Mutations in a nanobody designed against AlgB

The target was the alginate biosynthesis transcriptional regulatory protein AlgB from Desulfovibrionaceae, possibly a single domain of it: MAEPVVLVIDDEPQLRSNLRDCFEDYGFTVLTAICAEDALEMLLREKVDACTVDIRLPGMTGNEFIAKASRMRPQLKFVIYTGSWNYEIPGDLANAGVTPEEIFNKPCEDPEIIARTIERLIARGAAAPRH

The starting binder was a nanobody (VHH), numbered sequentially along its chain: QVQLQESGGGLVQPGGSLRLSCAASGSTSGIFVMGWYRQVPGKERELVATILDDGFAMFADSARGRFTISRGNAKNTVYLQMNNLKPEDTAVYYCWSQKPGGSPAETWGQGTQVTVSS

In silico complex, binder last:
Amino acid sequence: MAEPVVLVIDDEPQLRSNLRDCFEDYGFTVLTAICAEDALEMLLREKVDACTVDIRLPGMTGNEFIAKASRMRPQLKFVIYTGSWNYEIPGDLANAGVTPEEIFNKPCEDPEIIARTIERLIARGAAAPRH
Amino acid sequence: QVQLQESGGGLVQPGGSLRLSCAASGSTSGIFVMGWYRQVPGKERELVATILDDGFAMFADSARGRFTISRGNAKNTVYLQMNNLKPEDTAVYYCWSQKPGGSPAETWGQGTQVTVSS
């Protein structure tokens, strides 16, 4: 099976680096973006299986990114990694398949749990629903 | 099925301007992204600019500040206004569209030549 490609979207350099290192050790190919606008451009050029999305980004918000990216790439999977303690999934993002199980609060002491969630989401999408 | 037809290419002197047009026809309901790529012989096609159905535009670094992109209201038409053209902008410009869930999801035009020469 091809190695999954994960795009980490966060404007904080230390967090991006920590997630990249953890995810690469887990077996992902990792791309990074500092803002949602750059991430959307990367989706036009790069094969990406999943994104980790910070909701509070400069410019376009993570919610806006997910809404646009899910239309652009219907098979793309999303995990939210946010410092917003009261974050609730907007109805538009529920339609994109984001559920509470894909929301992680900063700081996450064990980022491998995020990687395991991503792997599960990708595997579920690759196994076409039968019934 | 979507078909794309470009127009507006041609020969222009450095510093000049051209406006490219691309009209989508056929099963155009659901087209989400439209835009322009360009190709110099021997190189891969490269993104120039795209625009989403809500007007959000994205540009390659080479185009930012000199080019603008817009999308027609009543028609599935995209325009690329190219200003301050340079010899480096010489390429075949391809219209491109994406219709998520389409068959096919992506459609390319036949291309229009832009030549910037003194």
């Amino acid at each position: 099976m091809a190695e999954p490609v994960v795009l980490v979207i966060d404007d904080e350099p230390q967090l991006r680096s920590n997630l990249r290192d953890c995810f690469e050790d887990y077996g992902f190919t990792v791309l990074t973006a500092i803002c949602a606008e750059d991430a959307l451009e990367m989706l036009l050029r790069e094969k990406v299986d999943a994104c980790t999305v910070d909701i509070r980004l400069p410019g376009m918000t993570g919610n806006e990114f997910i809404a646009k990216a899910s239309r652009m790439r219907p098979q793309l999977k999303f995990v939210i990694y946010t410092g917003s303690w009261n974050y609730e999934i907007p109805g538009d993002l529920a339609n994109a398949g984001v559920t509470p199980e894909e929301i992680f609060n900063k700081p996450c002491e064990d980022p491998e749990i995020i990687a395991r969630t991503i792997e599960r989401l990708i595997a579920r999408g690759a196994a076409a629903p039968r019934h | 099925q979507v078909q794309l037809q470009e127009s507006g290419g041609g020969l222009v002197q450095p510093g000049g301007s051209l406006r490219l047009s691309c009209a989508a026809s056929g099963s155009t309901s659901g087209i989400f992204v439209m835009g322009w790529y360009r190709q110099v012989p021997g190189k891969e096609r490269e993104l120039v600019a795209t625009i989403l159905d809500d007007g959000f535009a994205m540009f390659a670094d080479s185009a930012r500040g000199r080019f603008t992109i817009s999308r027609g209201n009543a028609k599935n038409t995209v325009y690329l206004q190219m200003n301050n053209l340079k010899p480096e902008d010489t390429a075949v410009y391809y219209c491109w569209s994406q219709k998520p869930g389409g068959s096919p999801a992506e459609t390319w035009g036949q291309g229009t030549q832009v030549t910037v020469s003194s």

The site comprised the target's helical residues Glu37, Leu40, Glu41, Leu44, Arg45, Lys68, Arg71 and Met72, and its loop residues Met60, Arg73 and Pro74. The starting nanobody met it mainly through CDR2, with further contacts from CDR1, CDR3 and the framework. All structures and binding effects here came from calculation, not experiment. Each variant was built on and compared with the best design so far, called the template. Mutations always refer to the binder.

1. Asp53Phe with Asp54Asn, both in CDR2, sharply decreased predicted affinity. In the template, Asp53 formed a salt bridge with target Arg71, and Asp54 formed one with Lys68. The variant could not be placed reliably on the target. Removing both negative charges was the likely cause, although their separate effects were unresolved.

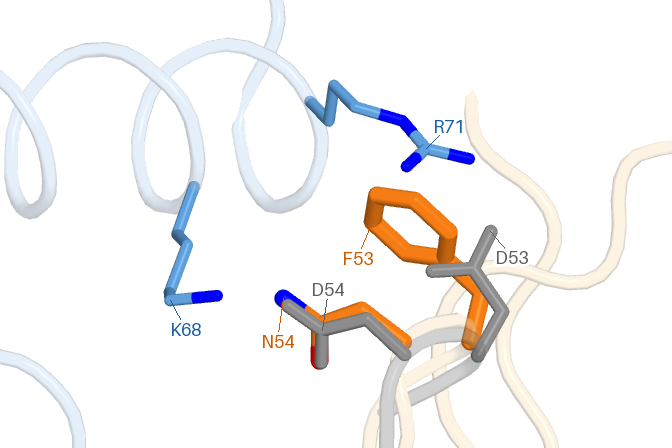
Asp53Phe and Asp54Asn laid onto the template's pose near Lys68 and Arg71, with old side chains gray, new ones orange and target residues blue. Only one of the repeated predictions is pictured each time, with dashes for its possible hydrogen bonds; the discussion ignores those that don't recur across predictions.

2. Phe32Val in CDR1 increased predicted affinity, and the variant became the template. Phe32 had rested against target Lys68, Arg71 and Met72, whereas valine touched only the latter two. Binder Gln98 also lost its packing and backbone hydrogen bond with Met72. The lost contacts did not explain the gain, though the smaller side chain may have let neighboring CDR2 settle more closely.

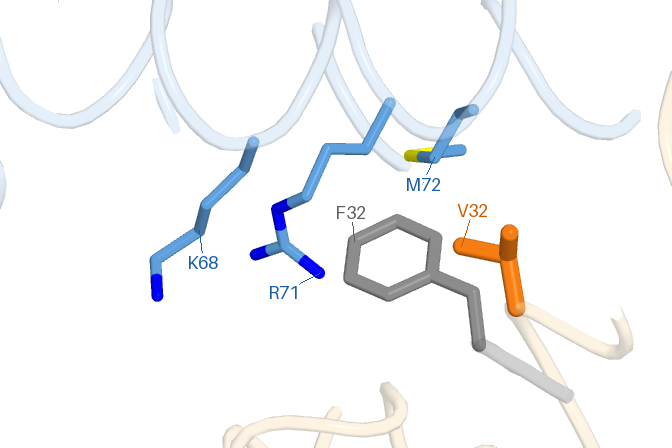
Phe32Val beside target Lys68, Arg71 and Met72.

3. Leu52Arg in CDR2 was strongly disfavored by the calculation. Leucine had lain against target Lys68 and Met72. Arginine instead formed a salt bridge with target Asp38 in a different binding pose, suggesting that the original site could not accommodate a long, positive side chain beside Lys68.

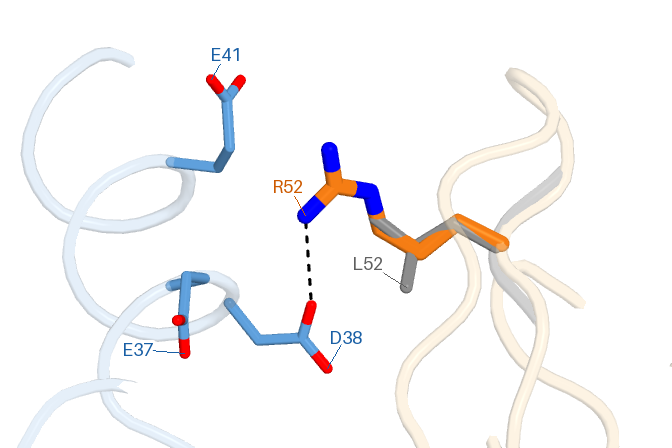
Leu52Arg near target Glu37, Asp38 and Glu41, with the old binder laid onto the new pose.

4. With Leu52Gln, predicted affinity fell steeply. Leucine's contacts with target Lys68 and Met72 gave way to an uncertain pose. Because glutamine is neutral, charge alone could not account for both results at this position, which more likely needed a nonpolar side chain.

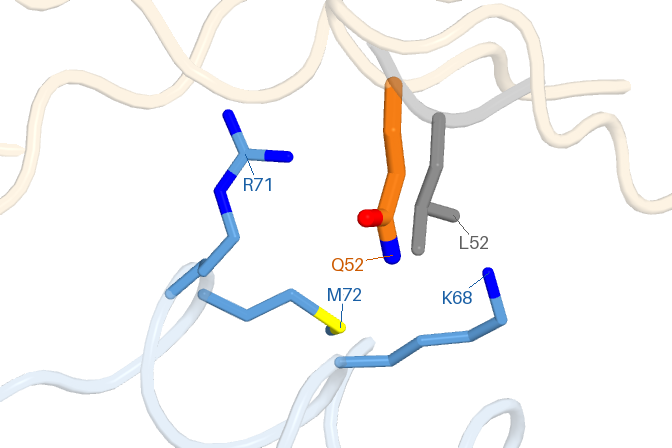
Leu52Gln near target Lys68, Arg71 and Met72.

5. Phe59Tyr in CDR2 left predicted affinity essentially unchanged, and the template was retained. Both rings only grazed target Glu41, so the added hydroxyl apparently had little to engage.

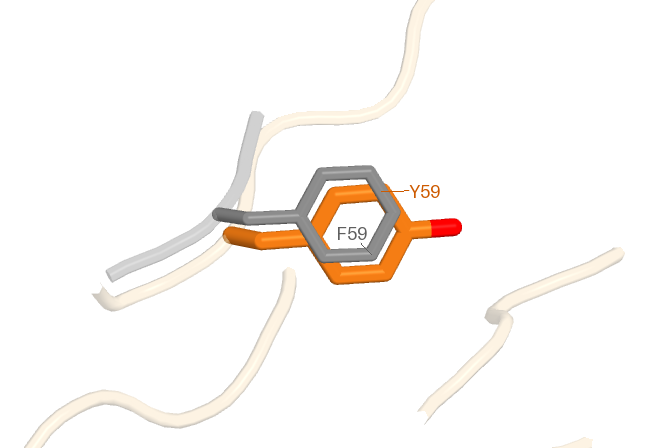
Phe59Tyr, with no target residue close enough to be drawn.

6. Asp54Arg produced a large fall in predicted affinity. In this template, Asp54 formed salt bridges with both Lys68 and Arg71 of the target. Reversing its charge presumably turned attraction into repulsion, and no dependable pose emerged.

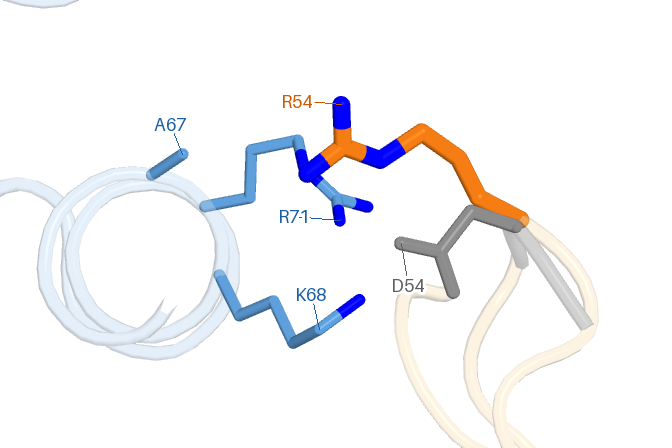
Asp54Arg laid onto the template's pose near target Ala67, Lys68 and Arg71.

7. The calculation also strongly disfavored Asp54Val, which left the binding pose undetermined. Valine brought no repelling charge, but it could not pair with target Lys68 or Arg71. Losing the carboxylate therefore seemed sufficient to disrupt the modelled interface.

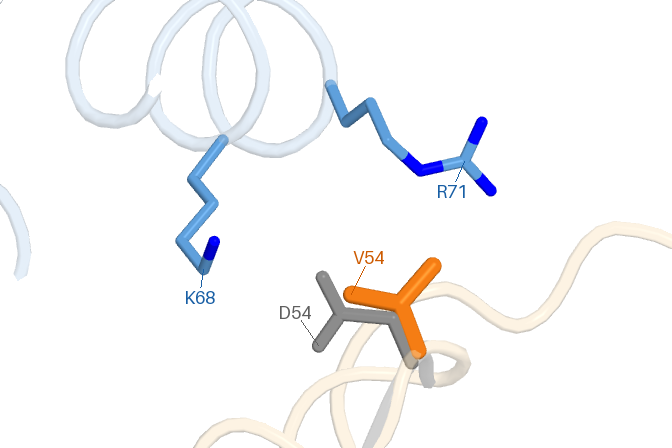
Asp54Val near target Lys68 and Arg71.

8. When Phe56Tyr and Phe59Tyr were combined in CDR2, predicted affinity rose, and both entered the template. Tyr56 kept phenylalanine's contacts with target Leu40, Met60 and Lys68 but lost the one with Glu37, while residue 59 still only brushed Glu41. Since Phe59Tyr alone had been neutral, the gain probably came from Tyr56. A ring with a polar tip may suit a greasy patch bordered by charges, although no new hydrogen bond was identified.

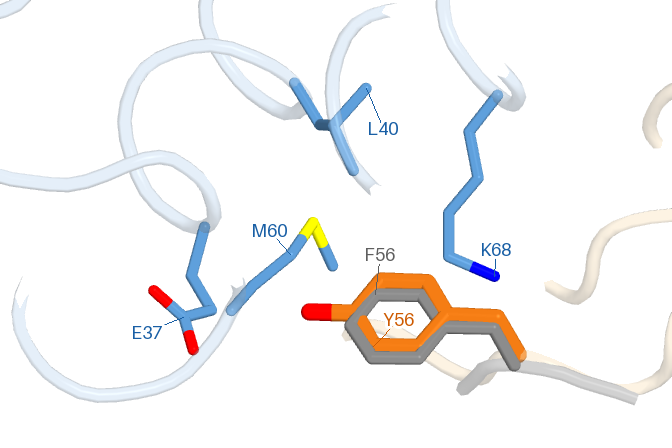
Phe56Tyr among target Glu37, Leu40, Met60 and Lys68.

9. Gln98Phe in CDR3 decreased predicted affinity. Like glutamine, phenylalanine made only marginal contact with target Met72, although binder Val33 gained a contact with Leu44. The ring found no real packing partner, but the contacts offered no clear reason for the decrease.

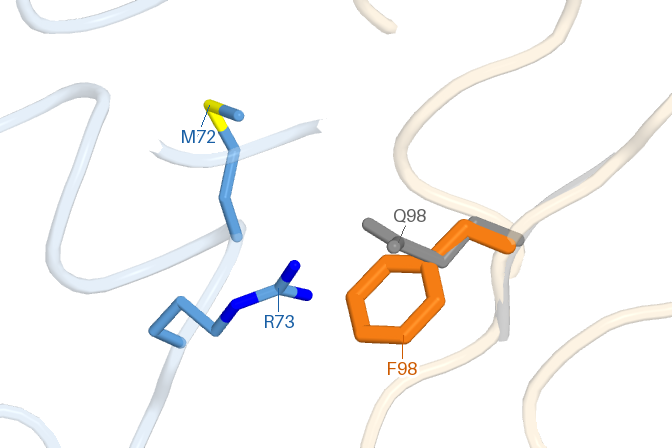
Gln98Phe near target Met72 and Arg73.

10. Predicted affinity fell sharply with Asp53Asn. The salt bridge to target Arg71 dwindled to a glancing contact, and binder Val32 lost its packing against Met72. Asparagine is nearly the same size and shape as aspartate, so the result pointed to a need for the negative charge itself.

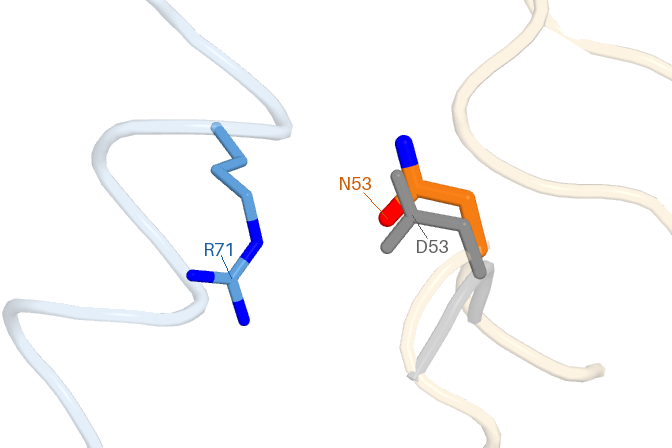
Asp53Asn beside target Arg71.

11. Asp54Glu together with Tyr56Glu was heavily disfavored by the calculation. The template's salt bridges from Asp54 to target Lys68 and Arg71, and its Tyr56 packing on Leu40, Met60 and Lys68, gave way to an unreliable pose. Glu54 kept the charge but may have been too long, while Glu56 replaced a ring with an acid near target Glu37. Either mutation could have been responsible.

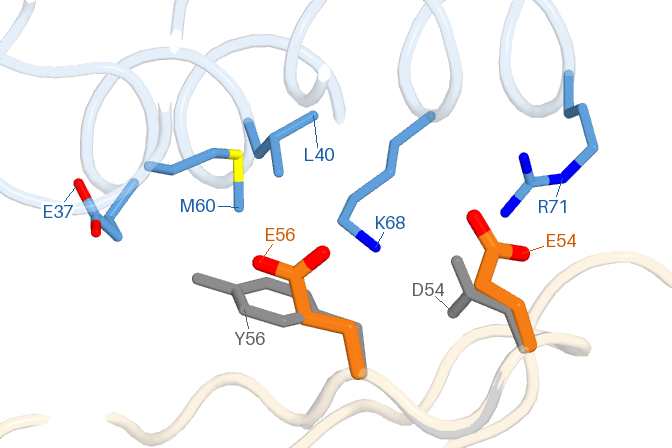
Asp54Glu and Tyr56Glu laid onto the template's pose near target Glu37, Leu40, Met60, Lys68 and Arg71.

12. Val33Leu in CDR1 increased predicted affinity and was carried into the template. Valine had scarcely reached target Leu44 and Met72, whereas leucine packed against Met72. The longer nonpolar side chain probably filled a gap beside the methionine.

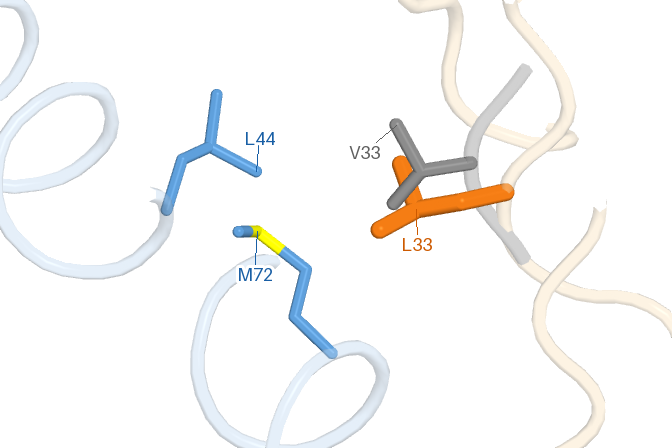
Val33Leu near target Leu44 and Met72.

13. Pro100Tyr in CDR3 was disfavored by the calculation. Both residues lay against target Pro74. Elsewhere, binder Leu47 gained contact with Leu44, and Gln98 recovered its hydrogen bond to the Met72 backbone. These additions did not explain the decrease, which may have reflected the loss of proline's restraint on the loop.

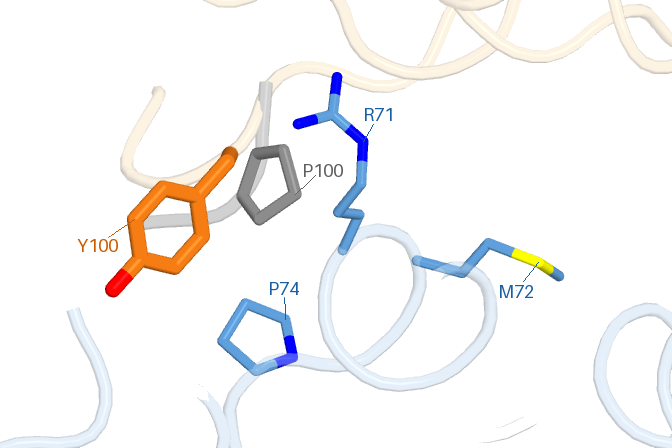
Pro100Tyr near target Arg71, Met72 and Pro74.

14. Tyr56Asn caused a large decrease in predicted affinity. Asparagine kept contact with target Lys68 and added a hydrogen bond to it, but no longer reached Leu40 or Met60. That bond apparently could not replace the nonpolar coverage provided by either phenylalanine or tyrosine.

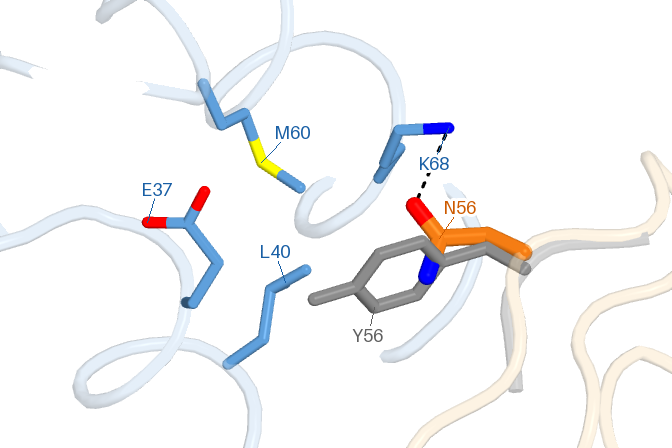
Tyr56Asn among target Glu37, Leu40, Met60 and Lys68.

15. With Met58Tyr in CDR2, predicted affinity again fell steeply. Methionine had spanned target Leu40, Glu41 and Leu44. Tyrosine kept the latter two but lost Leu40, and binder Thr50 lost its packing on Leu44. The rigid ring probably followed this helix surface less well than the flexible methionine.

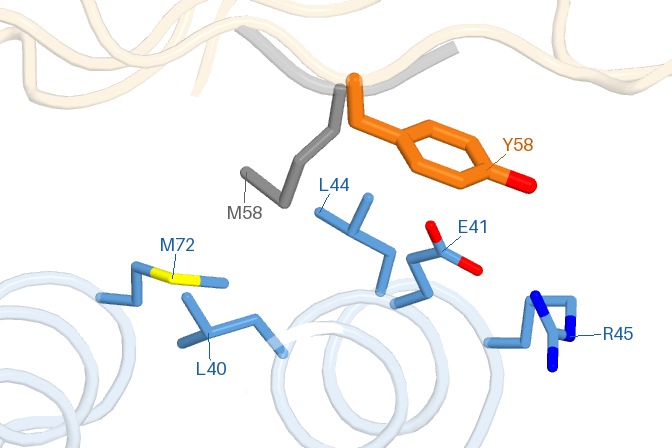
Met58Tyr near target Leu40, Glu41, Leu44, Arg45 and Met72.

16. Thr50Ala in CDR2 had no appreciable effect on predicted affinity and was not adopted. Threonine's packing on target Leu44 shrank to a faint touch with alanine. Binder Leu33 gained a contact with the same leucine, possibly making up the difference.

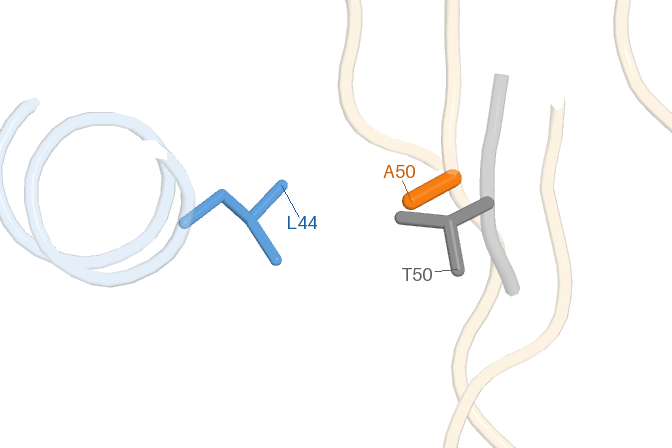
Thr50Ala beside target Leu44.

17. Leu33Asn in CDR1, combined with Leu52Tyr in CDR2, greatly decreased predicted affinity. Asn33 largely gave up leucine's contact with target Met72. Tyr52 still packed on Lys68 and Met72 and added a hydrogen bond to the Lys68 backbone. Binder Gln98 gained packing on Met72, but Thr50 lost its packing on Leu44 and Asp54 lost its salt bridge to Arg71. Both polarity at position 33 and bulk at position 52 were plausible causes, and neither was tested alone.

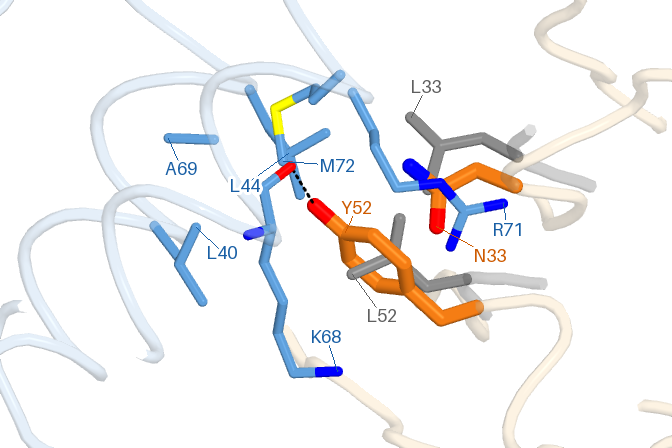
Leu33Asn and Leu52Tyr near target Leu40, Leu44, Lys68, Arg71 and Met72.

The best design was variant 12, which carried Phe32Val, Val33Leu, Phe56Tyr and Phe59Tyr. Its predicted affinity was far higher than that of the starting nanobody, and its interface was modelled with moderate confidence.

Its sequence was: QVQLQESGGGLVQPGGSLRLSCAASGSTSGIVLMGWYRQVPGKERELVATILDDGYAMYADSARGRFTISRGNAKNTVYLQMNNLKPEDTAVYYCWSQKPGGSPAETWGQGTQVTVSS

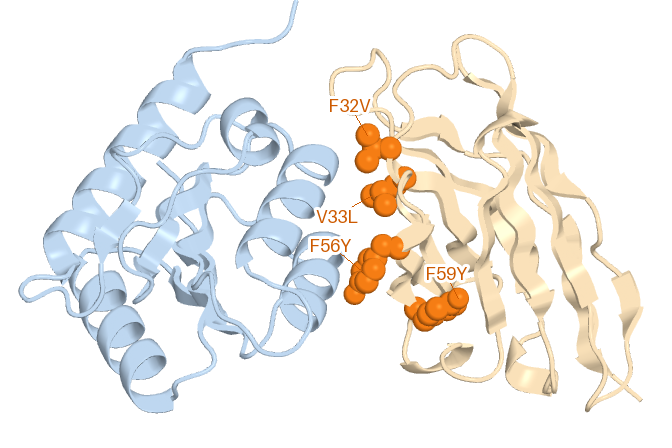
The final complex, with the target pale blue, the binder pale orange and side chains that differ from the start shown as orange spheres.

Overall, the predictions favored a binder that paired acidic residues with the target's Lys68 and Arg71 and covered the adjoining nonpolar surface. Asp53 and Asp54 supplied the charges. Around target Met72, the preferred side chains were aliphatic: valine over phenylalanine at 32, and leucine at 33 and 52. Target Leu40 and Met60 were best covered by an aromatic ring at 56, probably tyrosine, while flexible Met58 suited Leu40 and Leu44. Pro100 was preferred against target Pro74. Framework Arg64 formed a salt bridge with target Glu41, but its contribution was untested. Positions 50 and 59 tolerated the modest changes tried.

The calculations argued against removing either negative charge, placing polar or charged residues at 52, giving up the ring at 56, or introducing aromatic rings at 58, 98 or 100. An added hydrogen bond did not rescue variants that had lost nonpolar packing or a salt bridge.